The target is a YolD-like family protein from Hymenobacteraceae, or possibly one domain of it. Its site combines a strand surface, rich in aromatic and small side chains, with neighbouring helices and loops. The binder is a 118-residue nanobody, numbered sequentially along its chain, as is the target. All structures and binding effects here are computed rather than measured.

Target sequence: METSHLHPHLVDKEDIPQLKFAHEDVLTDKIEKVKRLHDLKWAAHLGNEYHGKVNILFQTETGDVKRVETTIWAYDQDFVTLKSGTVMPVRCIISIEHI

Starting binder: QVQLQESGGGLVQAGGSLRLSCAASGYTVSDYNNGWYRQAPGKEREFVAAIFRSGSTNYADSVKGRFTISRDNAKNTVYLQMNSLKPEDTAVYYCAAIESSYGARQYWGQGTQVTVSS

In silico complex, binder last:
């Protein structure tokens, strides 16, 4: 599968505040950006209603692809807030996968 | 329309205190989760403190014991009391309001500068 070629390293959610993220949106296609926002809406609903976790696949400022398993608490067009209170910029998010 | 306006930032010496205010309009602060975040030059925005609708609070490890988040429902305002300030607390501080219904949208203020000199 394509994701196995990325070898995305799992990052502990406690390490997220120390990371630097991609400076430009990792997605270029408008349809993919709309899907990402729709996935964030469902992920935040899952997190708030059912305390469910998701896999967030994201890119650092050096271009490395990593993933984190965590609960999404809230979002807007620019930022995602994790249940810990930590934020990640939406621009760095490649995909959100339900567990 | 949800609007958030921060105030109370400024220059302060290490060991000093500041109280930040976040005046809210277009929503009732007790109906939302509210938080403070900060961004230093060259760094990503990071979590500082949150007060949930229930009144429960959460803090970043770096500020526990020094910072206190609170709210005044009569003034529709959220506060961040910052004590024992350190140079590493220097940042632009943003308040945020987080809607907990489905959608879980969040709203941000414009930010207020806090500079802690040694």
């Amino acid at each position: 599968m394509e994701t196995s070629h990325l070898h995305p390293h799992l990052v502990d959610k406690e390490d997220i505040p120390q990371l630097k993220f991609a400076h430009e949106d990792v997605l270029t296609d408008k349809i993919e950006k709309v899907k990402r926002l729709h996935d964030l809406k469902w992920a935040a609903h899952l997190g708030n209603e059912y305390h469910g976790k998701v896999n967030i696949l994201f890119q650092t400022e050096t271009g490395d692809v990593k993933r984190v398993e965590t609960t999404i608490w809230a979002y807007d067009q620019d930022f995602v807030t994790l249940k810990s209170g930590t934020v990640m910029p939406v621009r760095c998010i490649i995909s959100i996968e339900h567990i | 329309q949800v609007q958030l306006q921060e105030s109370g930032g400024g220059l302060v010496q290490a060991g000093g205190s500041l109280r930040l205010s976040c005046a809210a309009s277009g929503y009732t602060v007790s109906d939302y989760n509210n938080g403070w975040y900060r961004q230093a030059p060259g760094k990503e925005r990071e979590f500082v403190a949150a007060i949930f609708r229930s009144g429960s609070t959460n803090y970043a490890d770096s500020v526990k014991g020094r910072f206190t988040i609170s709210r005044d429902n009569a003034k529709n305002t959220v506060y961040l009391q910052m004590n024992s300030l350190k140079p590493e607390d220097t940042a632009v501080y943003y308040c945020a309001a987080i809607e907990s219904s489905y959608g879980a949208r969040q709203y941000w203020g414009q930010g207020t500068q806090v500079t802690v000199s040694s």

Initially, the binder's CDR3 loop lies along target Trp73 to Asp76 and reaches helical His45. CDR1 and CDR2 also meet Trp73, while the framework covers target Phe79, Gly85 and Val87.

## Candidate 1: G103N and Q106L

Once G103N and Q106L are made in CDR3, the predicted interaction is greatly strengthened. Binder Asn103, like the glycine, only grazes target Tyr75. Leu106 replaces glutamine's hydrogen bonds to target Phe79 and Thr81 with packing, retaining contact with Ala74, Tyr75 and Asp76 and the backbone hydrogen bond to Tyr75. Nonpolar packing plausibly suits this patch, but the pose also shifts, and neither swap can be credited alone. Both are carried forward.

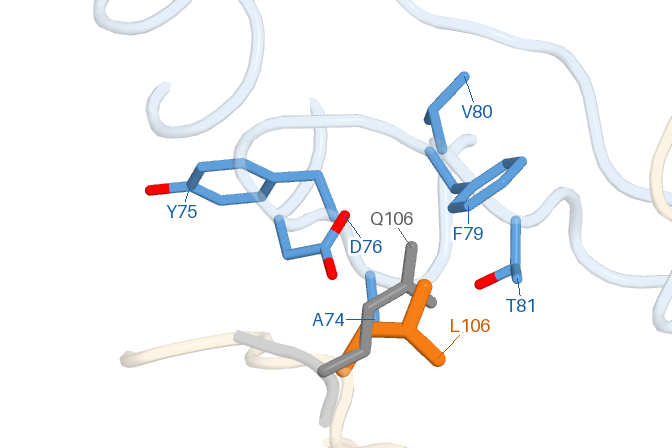
Q106L beside target Ala74, Tyr75, Asp76, Phe79 and Thr81, with the old side chain gray, the new one orange and target residues blue. Dashes in these pictures mark polar contacts in a single prediction; the text goes by what most predictions agree on, which may be fewer bonds.

## Candidate 2: Y102L

With Y102L, the binder is expected to bind about as before. Leucine rests against target His45 as tyrosine does, suggesting that this CDR3 contact needs no aromatic ring. Tyrosine stays.

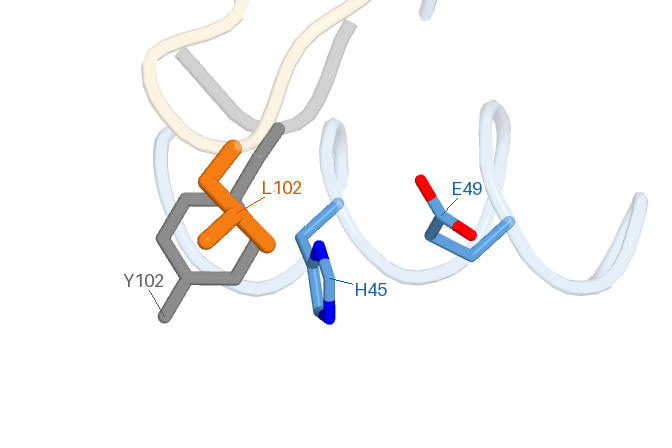
Y102L near target His45 and Glu49.

## Candidate 3: L106M

The binder carrying L106M is predicted to fall far behind the best design so far. Methionine keeps the backbone bond to target Tyr75 but loses Asp76 and Phe79, and binder Tyr37 stops packing against target Gly85. An unbranched, flexible chain apparently fills this patch less well, so leucine stays.

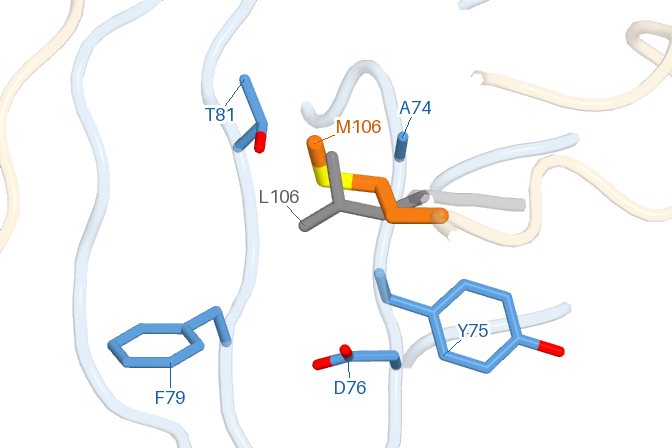
L106M among target Ala74, Tyr75, Asp76, Phe79 and Thr81.

## Candidate 4: L106I

Carrying L106I, the binder is essentially unchanged in predicted binding. Isoleucine gives up target Asp76 and the backbone bond to Tyr75, and binder Tyr102 no longer packs against target His45. Unlike methionine, it still reaches target Phe79, which may explain the tolerance. Leucine is retained.

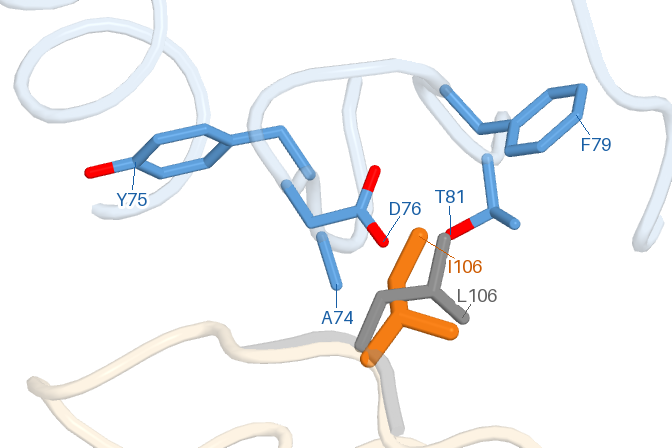
L106I among target Ala74, Tyr75, Asp76, Phe79 and Thr81.

## Candidate 5: Y102D and R105I

Following Y102D and R105I, the modelled complex is far less stable. Binder Asp102 loses the packing against target His45 and puts a negative charge near Glu49. Ile105, like arginine, only brushes target Ala74 and Tyr75. Repulsion is a plausible cause, though the isoleucine may contribute. Both swaps are dropped.

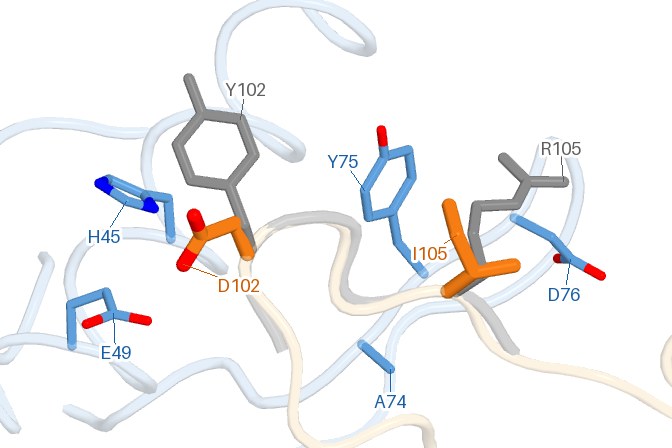
Y102D and R105I with target His45, Glu49, Ala74, Tyr75 and Asp76.

## Candidate 6: A104S and L106Q

With A104S and L106Q, predicted binding weakens sharply. Binder Ala104 and Leu106 both form backbone bonds with target Tyr75, and alanine also touches Ala44. Making both polar may disturb this stretch, but the candidate has no reliable pose to reveal either swap's role. Neither is kept.

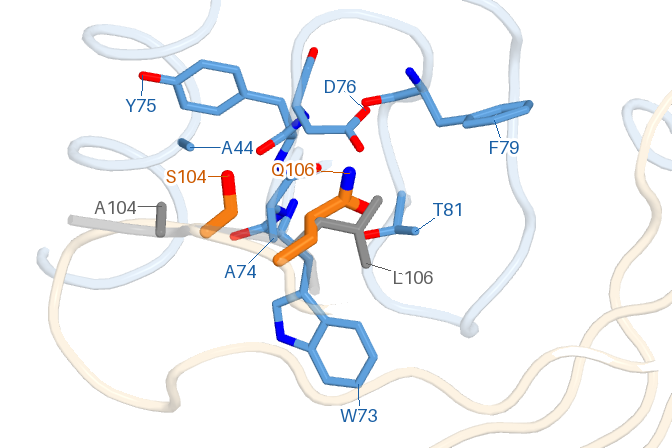
A104S and L106Q laid onto the earlier design's pose, near target Ala44, Tyr75 and Phe79.

## Candidate 7: R105P

Once R105P is made, the predicted interaction is severely undermined. Arginine has little contact to lose, and the candidate cannot be placed with confidence. Proline's constrained backbone may distort the segment whose flanking residues bond to target Tyr75. The swap is discarded.

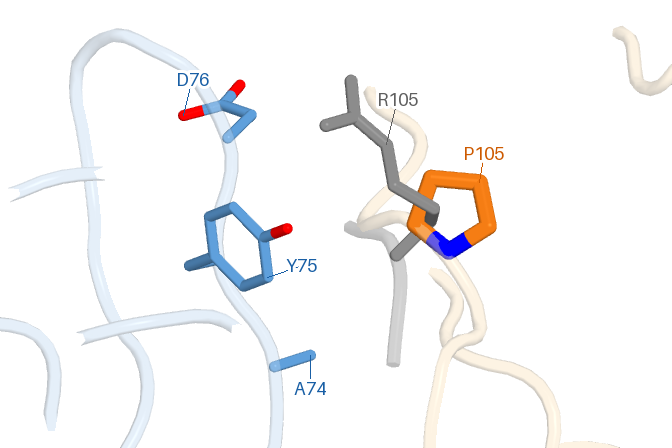
R105P laid onto the earlier design's pose, beside target Ala74, Tyr75 and Asp76.

## Candidate 8: S100Y

With S100Y in CDR3, modelled binding stays about the same. Serine only skims target Asn48, whereas tyrosine packs against it and hydrogen bonds to its backbone. Binder Asn33 meanwhile loses target Trp73, perhaps cancelling the gain. Serine stays.

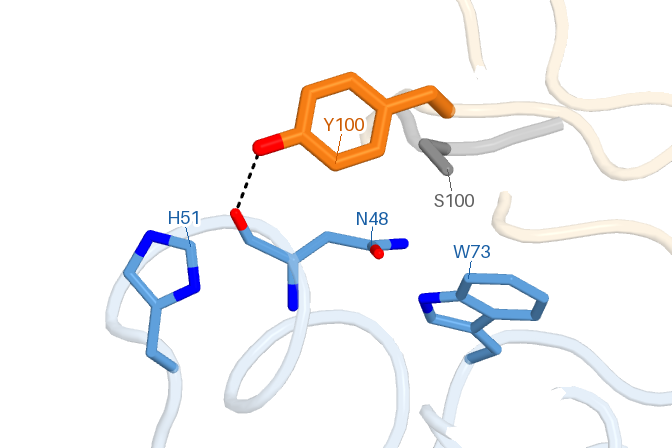
S100Y near target Asn48, His51 and Trp73.

## Candidate 9: R105S

The binder carrying R105S is predicted to outperform the best design so far. Both side chains make only glancing contact with target Ala74 and Tyr75, so contacts do not explain the gain. A small polar residue may let the loop settle more easily. Ser105 is carried forward.

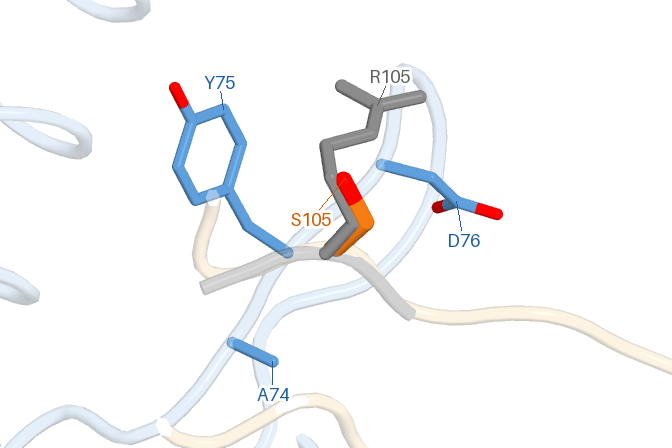
R105S beside target Ala74, Tyr75 and Asp76.

## Candidate 10: S105F

Carrying S105F, the binder is heavily impaired in predicted binding. Phenylalanine adds packing against target Tyr75 and Asp76, while binder Ile98 gains target Ala74 and binder Ala104 gains target Ala44. However, binder Ser101 loses a backbone hydrogen bond to target Asn48. The ring may rearrange CDR3 at a cost that extra contact cannot repay. Serine is retained.

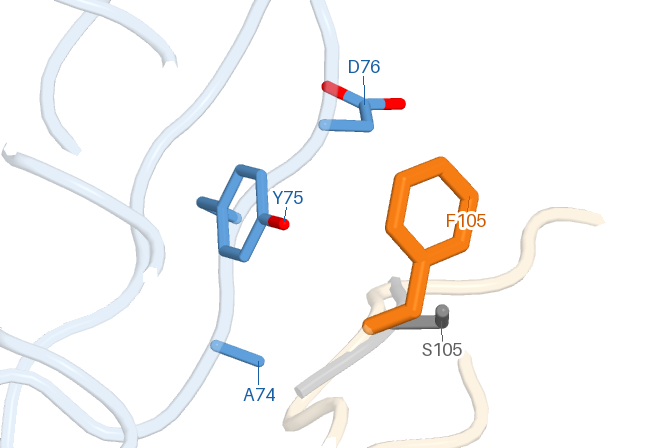
S105F beside target Ala74, Tyr75 and Asp76.

## Candidate 11: N33Y

Following N33Y in CDR1, the complex is predicted to be much less stable. Asparagine sits against target Trp73, and a far larger ring probably crowds that spot, though no dependable pose confirms this. The swap is dropped.

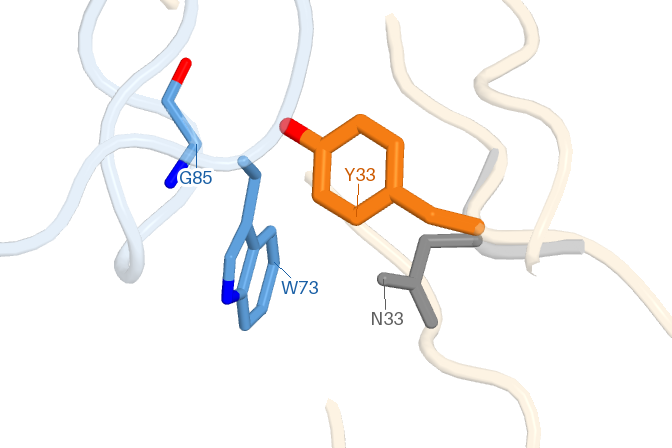
N33Y laid onto the earlier design's pose, near target Trp73 and Gly85.

## Candidate 12: A104V

With A104V, computed binding weakens greatly. Valine contacts the target helix at Ala44, His45 and Asn48, but forfeits alanine's packing and backbone bond with Tyr75. The bond from binder Ser101 to target Asn48 also disappears. The added bulk seems to draw this position away from the strand, and alanine stays.

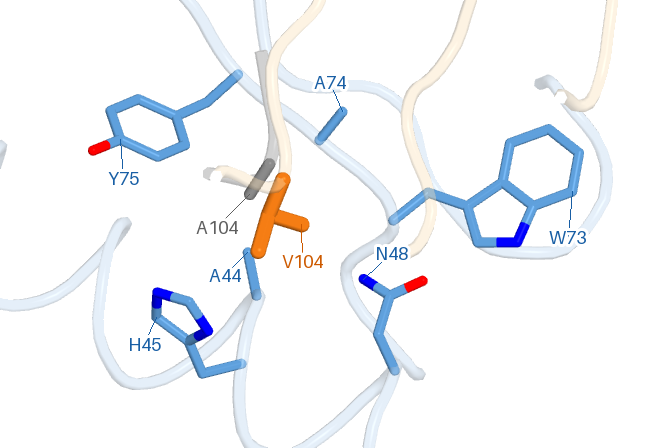
A104V between target Ala44, His45 and Asn48 and the strand bearing Tyr75.

## Candidate 13: E99T and Y102Q

Once E99T and Y102Q are made in CDR3, the predicted interaction is weakened. Binder position 99 remains marginal, skimming target Asn48 and Trp73, and Gln102 still lies against target His45. Binder Ser101 loses its bond to target Asn48, which may account for the decline, but the responsible swap is unclear. Neither is kept.

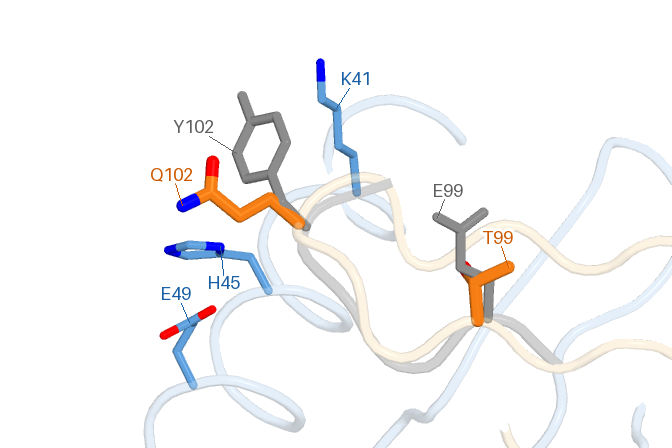
E99T and Y102Q with target Lys41, His45 and Glu49.

## Candidate 14: L106K

With L106K, the binder is expected to bind far less avidly. No trustworthy pose emerges. Lysine presumably brings a charge that is costly to bury where leucine covers target Ala74, Tyr75 and Phe79, despite the nearby Asp76. Leucine stays.

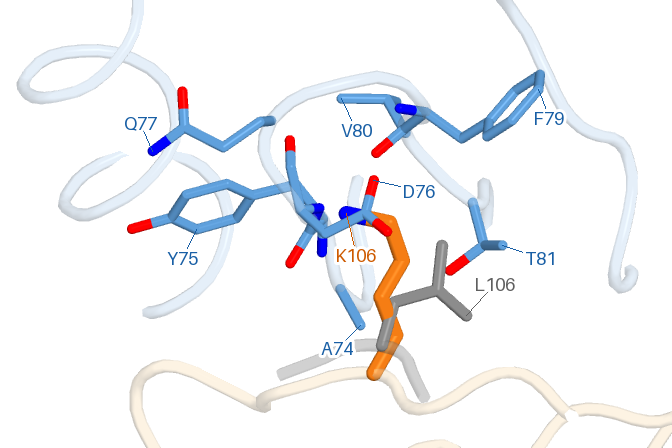
L106K laid onto the earlier design's pose, among target Ala74, Tyr75, Asp76, Phe79 and Thr81.

## Candidate 15: S105V

The binder carrying S105V is predicted to perform far worse than the best design so far. Unlike serine, valine forms a backbone bond with target Tyr75 and packs against Asp76, but the pose shifts. Binder Phe47 and Ala50 now meet target Trp73 while Asn33 leaves it, and binder Tyr37 abandons target Gly85 for a hydrogen bond to Thr81. This arrangement appears less favorable, so the swap is discarded.

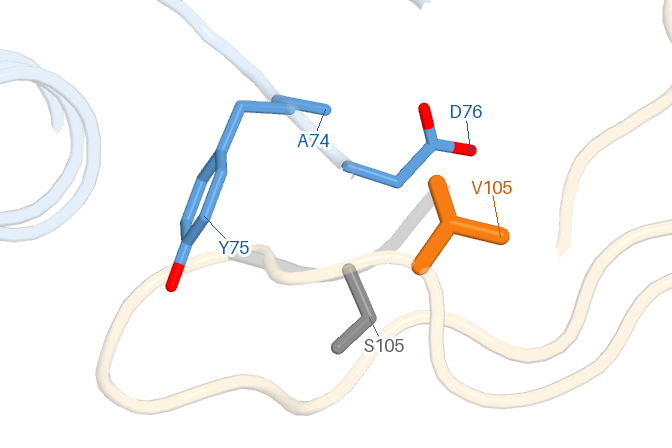
S105V beside target Ala74, Tyr75 and Asp76.

## Candidate 16: I98M and A104T

Carrying I98M and A104T, the binder is impaired in predicted binding. Its CDR3 residue 98 leaves target Trp73 for Ala74 and Thr81. Thr104 keeps the backbone bond to target Tyr75 but packs against Ala44 instead, and binder Ser101 loses its bond to target Asn48. Either swap could be responsible, and both are dropped.

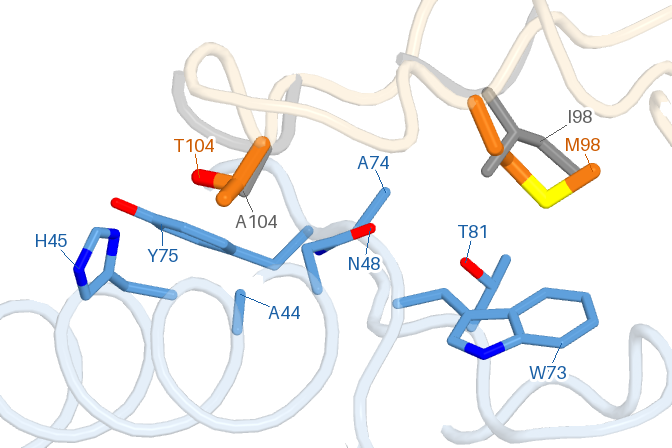
I98M and A104T with target Ala44, Asn48, Trp73, Ala74, Tyr75 and Thr81.

## Candidate 17: F52E

Following F52E in CDR2, the modelled complex is far more stable. Glutamate lies against target Trp73 as phenylalanine does, while binder Asn58 exchanges a hydrogen bond to the target's Ser84 backbone for packing. These contacts do not explain so large a gain. Attraction to nearby target Lys83 is conceivable, although no salt bridge is modelled. Glu52 is carried forward.

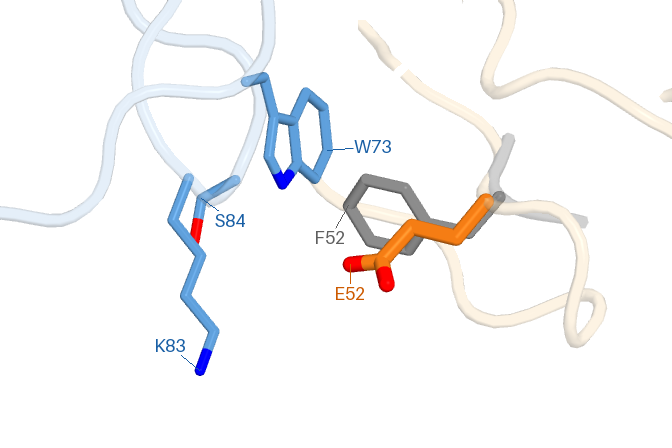
F52E near target Trp73, Lys83 and Ser84.

## Candidate 18: I98W

With I98W, predicted binding weakens sharply. Tryptophan keeps target Trp73 and adds Ala74, but binder Asn33 loses Trp73 and binder Ala104 stops packing against target Tyr75. Binder Asn58 reverts to hydrogen bonding with target Ser84. The large ring probably displaces its neighbours, and isoleucine stays.

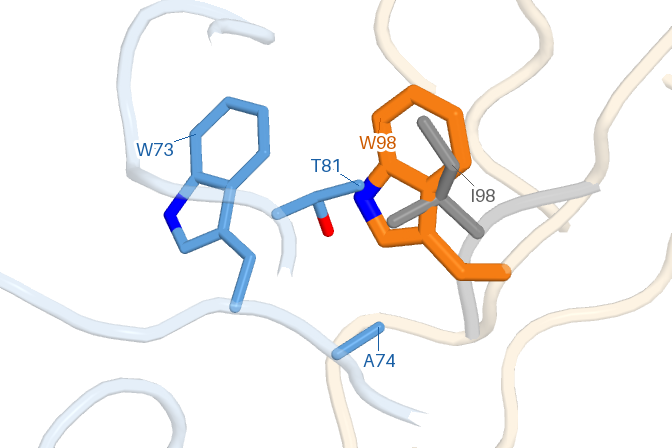
I98W near target Trp73, Ala74 and Thr81.

## Candidate 19: E52S

Once E52S is made, the predicted interaction is weakened. Serine scarcely reaches target Trp73, and the hydrogen bond from binder Asn58 to target Ser84 returns without compensating. Since phenylalanine also trails glutamate, this position may benefit from both reach and negative charge. Glutamate is retained.

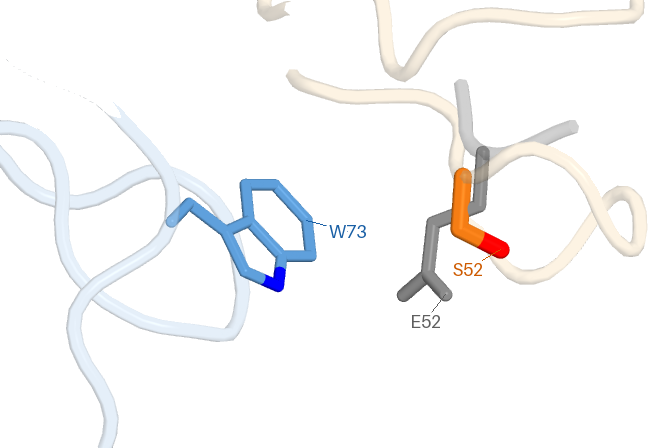
E52S beside target Trp73.

## What the target wants

The best design overall is candidate 17, carrying F52E, G103N, R105S and Q106L. Its interface is confidently modelled, and it is predicted to bind far better than the starting binder.

Final binder: QVQLQESGGGLVQAGGSLRLSCAASGYTVSDYNNGWYRQAPGKEREFVAAIERSGSTNYADSVKGRFTISRDNAKNTVYLQMNSLKPEDTAVYYCAAIESSYNASLYWGQGTQVTVSS

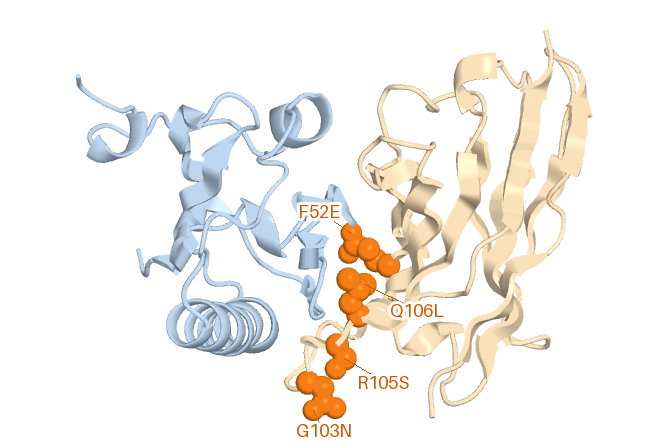
The whole final complex, with the target pale blue, the binder pale orange and side chains that differ from the start as orange spheres.

The predictions favor a CDR3 held against target Tyr75 by backbone bonds from binder positions 104 and 106. They prefer alanine at 104, a small polar serine at 105, and a branched nonpolar leucine or isoleucine at 106 that reaches target Phe79. Around target Trp73, they favor binder Asn33, Ile98 and Glu52. Tyrosine or leucine at binder position 102 suits target His45, and losing the bond from binder Ser101 to target Asn48 repeatedly accompanies weaker predicted binding.

The framework, never varied here, completes the interface: binder Tyr37 and Phe47 cover target Gly85 to Val87, Arg45 and Trp108 meet target Phe79, and Glu44 forms a salt bridge with target Arg91.

The predictions argue against large aromatics at binder positions 33 and 98, valine at 104, proline, valine or phenylalanine at 105, methionine or lysine at 106, and probably negative charge at 102. Added contact from a larger side chain is no advantage in these models when it displaces the contacts around it.